# A minibinder against an SHS2 domain-containing protein

The surface covered by this minibinder consisted of an exposed β-strand, the helix beside it and neighbouring strands and loops of an SHS2 domain-containing protein from Actinomadura viridis. The 64-residue binder met it mainly with its first helix and first strand.

Target sequence: MPHTADLRIEAWAPTLEGCVVETVRAMVAAFADLSGAAPAGTRVIDSAAGDAEGHVLNVLEEVIYLMDTAGELPRDVVVRRTPGGLRAECAMAGVADAVLIGAVPKAVSYHELSMTGRDDGWHGSVTLDV

Starting binder: SRERERRRRLWYEAIDVFERDFLPPLMREGMGFALITEDDYVIIIMADGRVFVYRYEDGRLVRL

The two are predicted to dock like this:
């Protein structure tokens, strides 16, 4: 109970897809060191959402889902726009080989979730339940 | 709780300092980056692999 419960990520990038990448990288980096982990193949995450917040939510929740169900985390991510939304192409690593360095995220919180495009780039704000 | 609210206030203060003092030059580099904050620690992770760790103290980010 004492080491609860929230962690905050702020991400910036010139594009929406880049900002989603940085959000994924930050989430993983907060709790896992994958430098020694064996490759575990590739995963594709397709997101269809009505707004940018929905996209980042879809991608992050799928990453948590893959960790929980397949024991994999993305070592590297590229995000591209598609006609249906966004696609995250993930090079995966095995969680069993990772060094855990922080609290494992349980869910993405909707609290203050935002992904905003501005004149000079994109800024995302994400809170994780850990 | 009072402690949870204090932690959240520290996040927002640290993010405000970051946006004022660090963000403009980083945006000019044209690459992505992220900031992770928990309590009074701030970690900045650059897309090129650089990592910076700070502690928020009295209105400033102090490099660790």
């Amino acid at each position: 109970m004492p080491h609860t419960a929230d962690l905050r990520i702020e991400a910036w990038a010139p594009t929406l897809e880049g900002c989603v990448v940085e959000t994924v990288r930050a989430m993983v980096a907060a709790f896992a060191d994958l430098s020694g982990a064996a490759p575990a193949g590739t995963r594709v995450i397709d997101s269809a959402a009505g707004d940018a917040e929905g996209h980042v939510l879809n991608v992050l929740e799928e990453v948590i889902y893959l960790m929980d169900t397949a024991g994999e985390l993305p070592r590297d991510v590229v995000v591209r726009r598609t006609p249906g939304g966004l696609r995250a192409e993930c090079a995966m690593a095995g969680v069993a080989d990772a060094v855990l360095i922080g609290a494992v995220p349980k869910a993405v919180s909707y609290h203050e979730l935002s992904m905003t495009g501005r004149d000079d780039g994109w800024h995302g704000s994400v809170t994780l339940d850990v | 709780s009072r402690e949870r609210e204090r932690r959240r206030r520290l996040w927002y203060e640290a993010i405000d300092v970051f946006e004022r003092d660090f963000l403009p030059p980083l945006m000019r580099e044209g690459m992505g980056f992220a900031l992770i904050t928990e309590d009074d620690y701030v970690i900045i992770i650059m897309a090129d692999g650089r990592v910076f760790v700070y502690r928020y103290e009295d209105g400033r980010l102090v490099r660790l």

All structures and effects described here were computed, with each predicted complex judged at its interface, and none was measured. Each mutant was compared with the parent sequence, the best design up to that point.

## The strand pairing and the surface around target Trp12

The first mutant had tyrosine in place of binder Phe33, which lay against target Trp12 and shared a backbone hydrogen bond with it. The result was a large predicted loss. Tyr33 paired with target Glu10 instead, shifting the register (which residues face each other across the paired strands) by two positions. The added hydroxyl may have suited the original setting poorly.

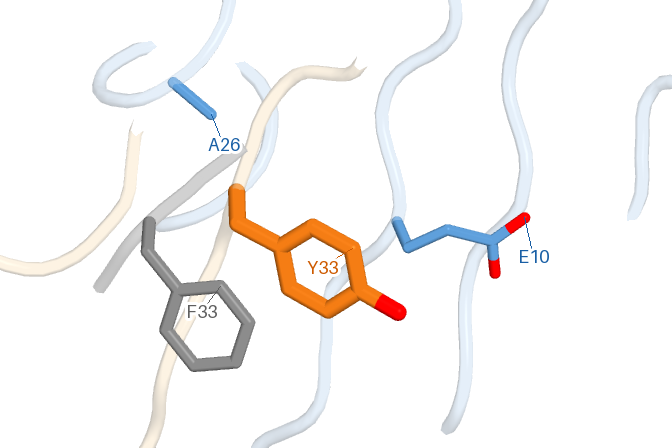
Tyrosine in place of Phe33 near target Glu10 and Ala26, with the old binder laid onto the new pose; close-ups show old side chains in gray, new ones in orange and target residues in blue. Only one of the repeated predictions is pictured each time, with dashes for its possible hydrogen bonds; the text goes by what most predictions agree on, which may be fewer bonds.

Glutamate in place of binder Leu23, another neighbour of target Trp12, left predicted binding about the same. Glu23 found no lasting partner, and the binder shifted, bringing its Arg7 and Arg8 against target Arg8. The leucine's contact seemed dispensable in this parent.

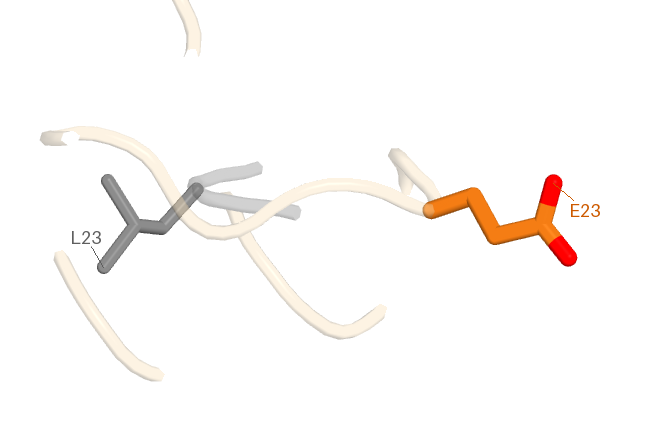
Glutamate in place of Leu23, with the old binder laid onto the new pose and no target residue near enough to draw.

Valine in place of binder Met46, a second-strand residue that only grazed target Arg25, ranked far lower. The mutant could not be placed on the target with confidence. So light a contact did not explain so large an effect.

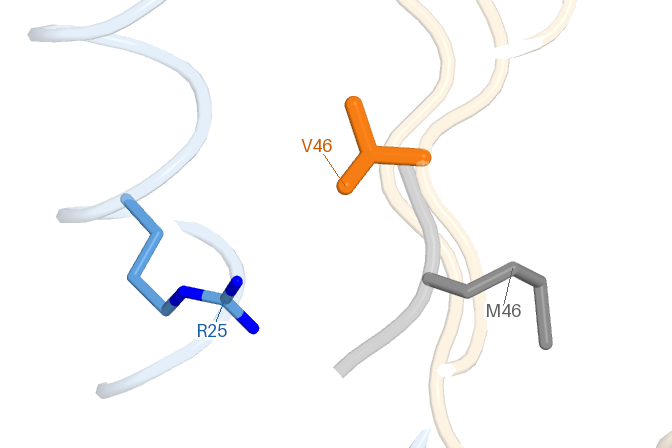
Valine in place of Met46 near target Arg25, with the mutant laid onto the parent's pose.

One mutant combined valine in place of Tyr12, arginine in place of Met27 and alanine in place of Gly30. The old binder residues had respectively hydrogen-bonded to target Glu112, rested on Trp12 and Asp120, and brushed Pro14. It was a much poorer predicted binder. Val12 had no stable contact, while Ala30 met target Ala13 and Glu22. Arg27 kept target Trp12 and formed a salt bridge with Asp120, but approached the positive Arg118. The lost hydrogen bond and the repulsion were both plausible costs, though neither was isolated.

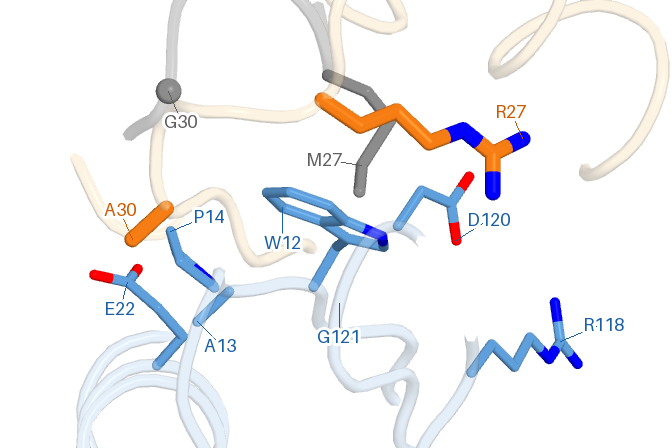
Arginine in place of Met27 and alanine in place of Gly30, with target Trp12, Glu22, Arg118 and Asp120 among the residues drawn.

Leucine in place of binder Ile15, which sat against target Glu10, gave a predicted gain and became the parent sequence. Leu15 leaned on target Arg8, binder Phe18 reached Glu10, and the strand register moved by one position. Since the two side chains differ only in branching, the gain probably came from how the whole binder settled.

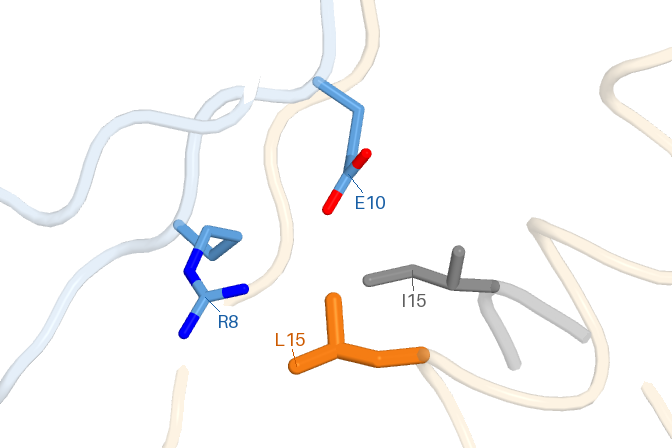
Leucine in place of Ile15, beside target Arg8 and Glu10.

The binder's strand then received alanine in place of Gly32, phenylalanine in place of Ala34 and aspartate in place of Leu35. The first two had paired with the backbone of target Trp12 and Glu10, and Leu35 had covered target Leu7, Ala26 and Ala30. Predicted binding was far weaker, and no reliable pose emerged. A charge on that hydrophobic patch was a likely cost, but the two enlarged side chains could also have crowded the pairing.

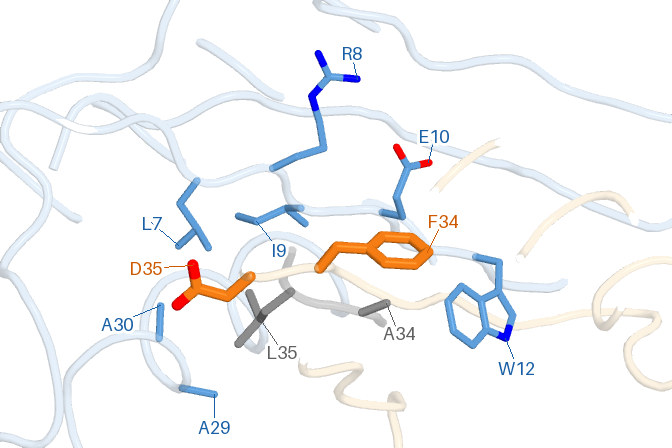
Aspartate in place of Leu35 and phenylalanine in place of Ala34, laid onto the parent's pose near target Leu7, Glu10, Trp12 and Ala30.

## The helix end near target Asp120 and His123

Binder Met27 now nestled against target Trp12 and the stretch from Asp120 to His123. Lysine in place of Met27 was predicted to weaken binding greatly. Lys27 held no consistent contact, suggesting that in this parent it could not replace the methionine's broad nonpolar fit.

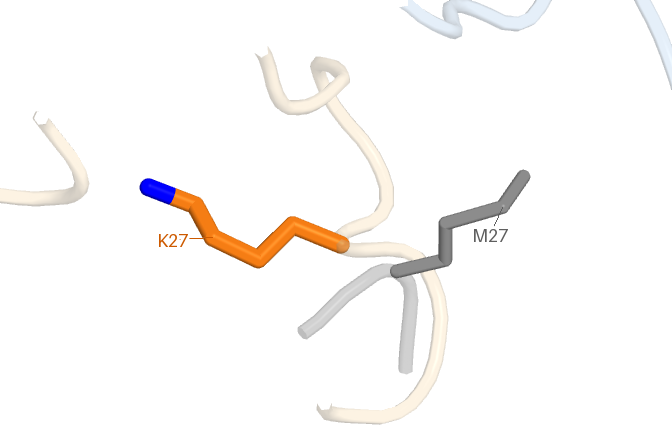
Lysine in place of Met27, with the old binder laid onto the new pose and no target residue within drawing range.

Tyrosine in place of binder Leu23, which lay on target Trp12 and His123, also ranked far lower. Tyr23 kept both partners, but binder Met27 lost target His123 and binder Glu19 lost its packing on Glu10. The larger ring may have held the neighbouring helix turns off the surface.

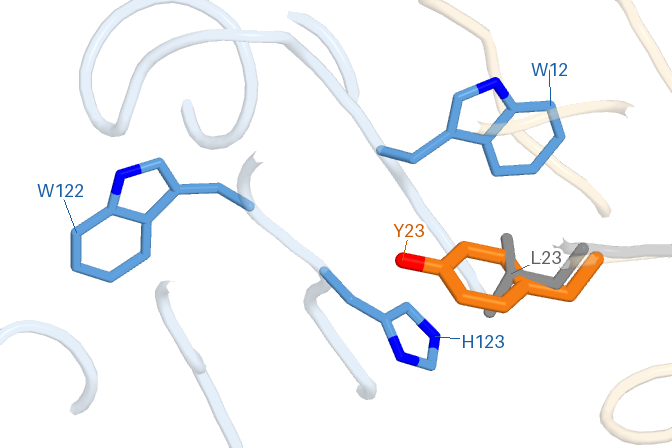
Tyrosine in place of Leu23, beside target Trp12, Trp122 and His123.

Another mutant had isoleucine in place of Leu15, lysine in place of Met27 and serine in place of Ala47. Binder Leu15 had touched target Arg8, Met27 had covered Trp12 and Asp120 through His123, and Ala47 had skimmed Trp12. It was a better predicted binder, and all three replacements passed into the parent sequence. The starting register returned, with Ile15 back on target Glu10, Lys27 in a salt bridge with Asp120, and Ser47 lightly meeting Glu22 and Arg25. No single replacement could be credited, but the effect of Lys27 evidently depended on its companions, perhaps through the pose.

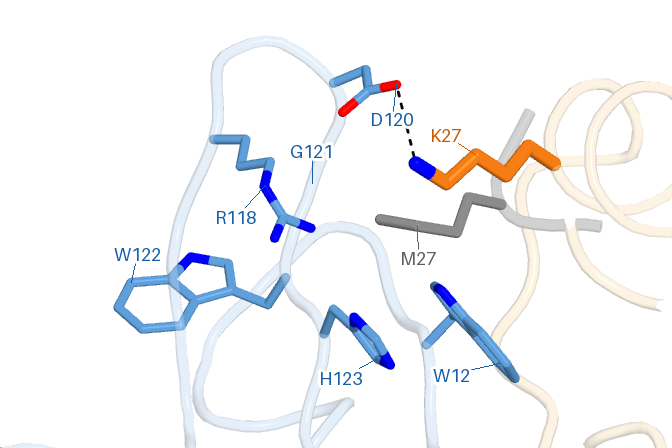
Lysine in place of Met27, with target Trp12, Arg118 and Asp120 through His123.

## The binder's strands and the polar contacts of its helix

In this parent, binder Met46 made a backbone hydrogen bond to target Arg25. Glutamine in place of Met46 brought a large predicted loss. Gln46 only brushed target Ala29, and the register slipped by two positions. Taken with the valine result, this suggested that a long nonpolar side chain here helped seat the binder's sheet.

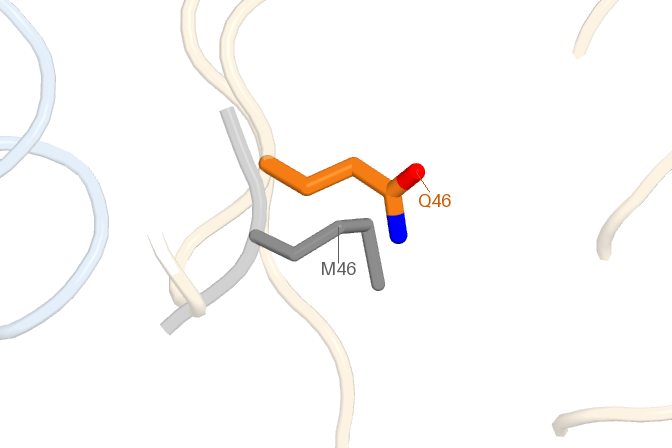
Glutamine in place of Met46, with the old binder laid onto the new pose and no target residue close enough to show.

Tyrosine in place of binder Phe33, which again paired with and lay on target Trp12, was tried in this parent too. Predicted binding was much weaker. Tyr33 still touched Trp12, but its backbone paired with target Glu10, and binder Phe18 lost Trp12. The recurrence of the slip suggested that the hydroxyl disfavored the starting register.

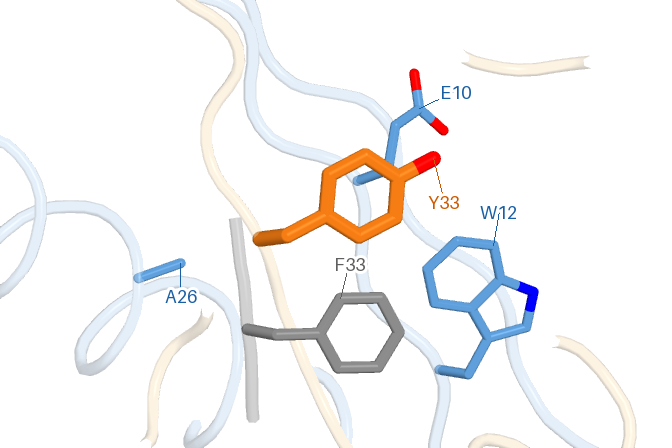
Tyrosine in place of Phe33 near target Glu10, Trp12 and Ala26, with the old binder laid onto the new pose.

Binder Tyr12 hydrogen-bonded to target His111 and Glu112 and rested against the latter. With glutamate in place of Tyr12, the design ranked lower. Glu12 lost those bonds and put a negative charge beside target Glu112, which probably repelled it.

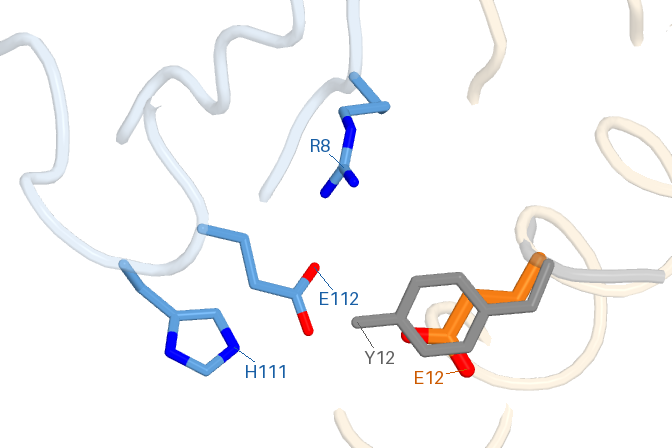
Glutamate in place of Tyr12, with target Arg8, His111 and Glu112.

A further mutant carried aspartate in place of Arg7, lysine in place of Glu19 and leucine in place of Met46. Binder Arg7 had grazed target Ala5, Glu19 had sat near the like-charged Glu10, and Met46 had bonded to Arg25. The predicted loss was large. Asp7 had no regular partner, while Lys19 and Leu46 scarcely reached target Glu10 and Ala29, respectively. The register slipped as it had with Gln46, casting suspicion on Leu46 without isolating it.

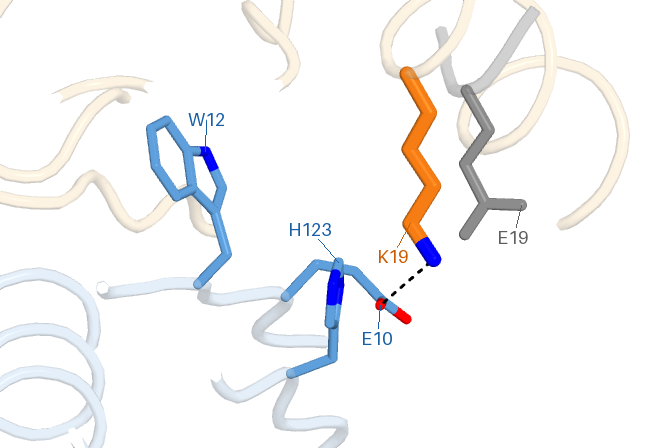
Lysine in place of Glu19, near target Glu10, Trp12 and His123.

Asparagine in place of binder Glu19, the acid facing target Glu10, was predicted to strengthen binding, and this mutant became the parent sequence. Asn19 hydrogen-bonded to Glu10 and packed against it. The register moved by one position, as it had with Leu15, and binder Ile15, Phe18 and Leu23 reached target Arg8, Glu10 and His123, respectively. Trading repulsion for a short hydrogen-bond donor probably let the helix settle there.

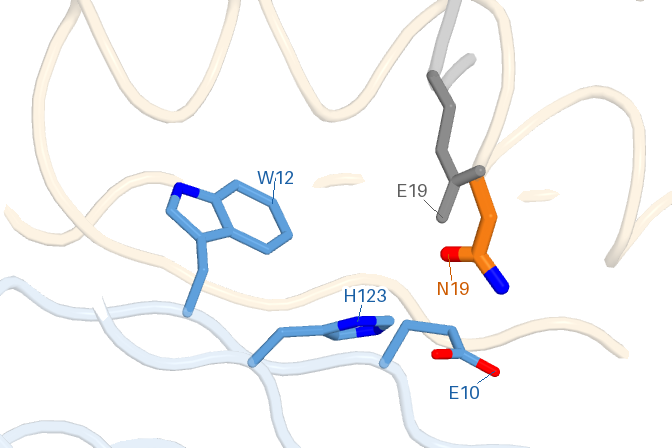
Asparagine in place of Glu19, with target Glu10, Trp12 and His123.

## The target's helix face and adjoining strand

Binder Phe33 now faced target Ala11, Arg25, Ala26 and Ala29. Methionine in place of Phe33 left the ranking essentially unchanged. Met33 kept all those partners but Ala29, and binder Met31 gained target Glu22. In this register, nonpolar bulk apparently sufficed without a ring.

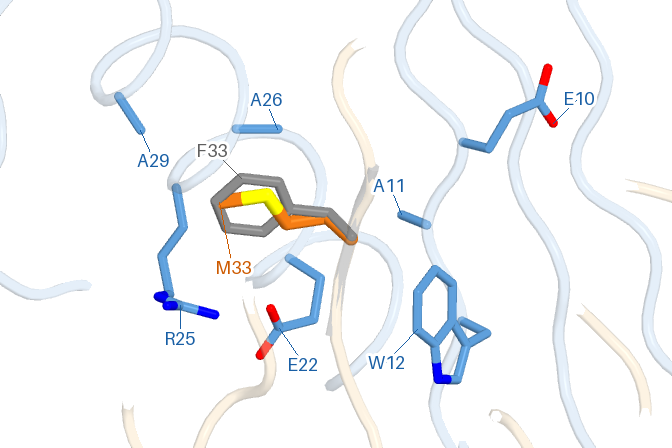
Methionine in place of Phe33, among target residues including Ala11, Arg25, Ala26 and Ala29.

Methionine in place of Phe33 was then combined with leucine in place of Arg8 and valine in place of Ile36. Binder Arg8 had formed a salt bridge with target Asp6, and Ile36 had paired with the backbone of target Arg8. Predicted binding again stayed about level. Met33 behaved as before, Leu8 hardly reached Asp6, and Val36 kept the backbone bond. The salt bridge thus appeared to contribute little.

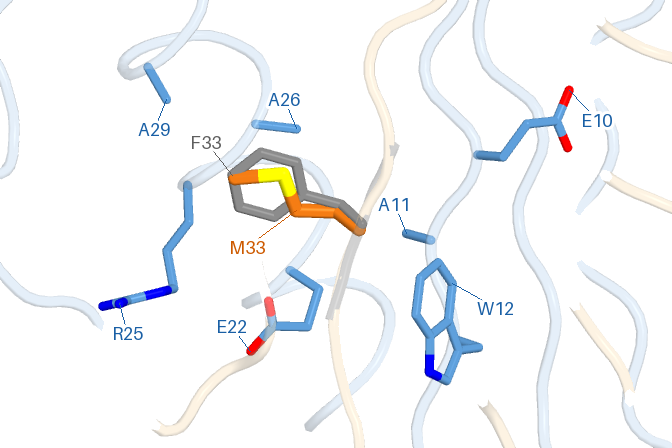
Methionine in place of Phe33 in the combined mutant, with target Ala11, Arg25, Ala26 and Ala29 among those drawn.

Arginine in place of binder Asn19, the hydrogen-bond partner of target Glu10, made a far poorer predicted binder. Arg19 formed a salt bridge with Glu10, but the pose shifted, and binder Phe18 and Leu23 both left target Trp12. The long side chain probably cost more in packing than its charge returned.

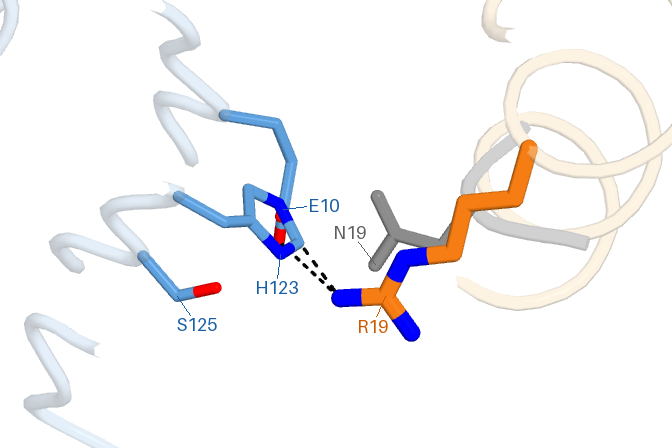
Arginine in place of Asn19, with target Glu10, His123 and Ser125.

Tyrosine in place of binder Ile36, whose backbone paired with target Arg8, ranked much lower. Tyr36 lay on target Leu7, Ala29 and Ala30, the starting register reappeared, and binder Phe18 lost target Glu10 and Trp12. The ring may have drawn the strand toward the hydrophobic patch at the expense of the binder helix's contacts.

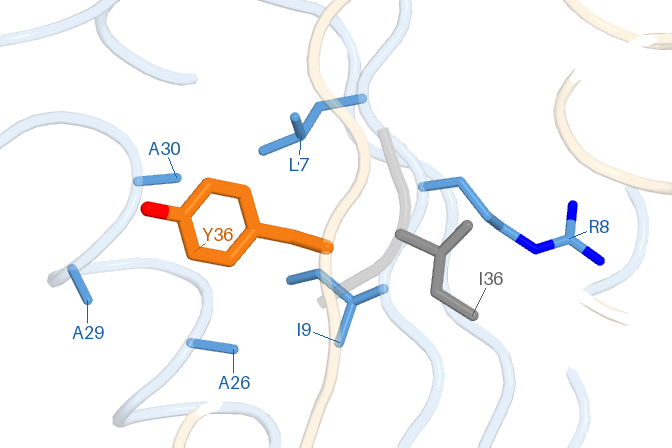
Tyrosine in place of Ile36 near target Leu7, Arg8, Ala29 and Ala30, with the old binder laid onto the new pose.

## What the target favors

The best design was the mutant that introduced Asn19, and it differed from the start at Asn19, Lys27 and Ser47. It ranked far higher than the starting binder, and its interface was predicted with confidence.

Final binder: SRERERRRRLWYEAIDVFNRDFLPPLKREGMGFALITEDDYVIIIMSDGRVFVYRYEDGRLVRL

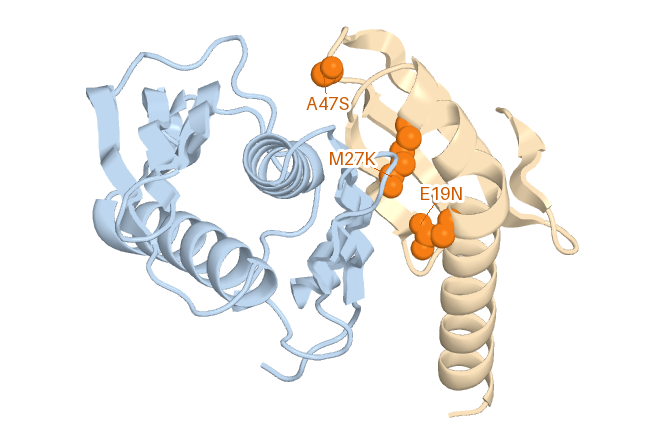
The final complex, with the target in pale blue, the binder in pale orange and side chains that differ from the start as orange spheres.

The predictions favored a binder strand pairing through Gly32, Ala34 and Ile36 with the backbone of target Trp12, Glu10 and Arg8. Between those positions, nonpolar side chains covered the target's helix face: phenylalanine or methionine at 33, and leucine at 35. Binder position 36 accepted isoleucine or valine, and Met46 was best left alone.

Along the binder's helix, Trp11 lay over target Asp6 through Arg8, Tyr12 bonded to target Glu112, and Phe18, Leu23 and Leu26 gathered around target Trp12. Position 19 did best with a short, neutral hydrogen-bond donor facing target Glu10. Lys27 paired with target Asp120, but was favored only alongside other replacements.

The predictions argued against acids facing target Glu10 or Glu112, arginine at binder position 19, and tyrosine at 23, 33 or 36. A new salt bridge was no guarantee of a predicted gain, especially when the strand register moved and packing on target Trp12 was lost.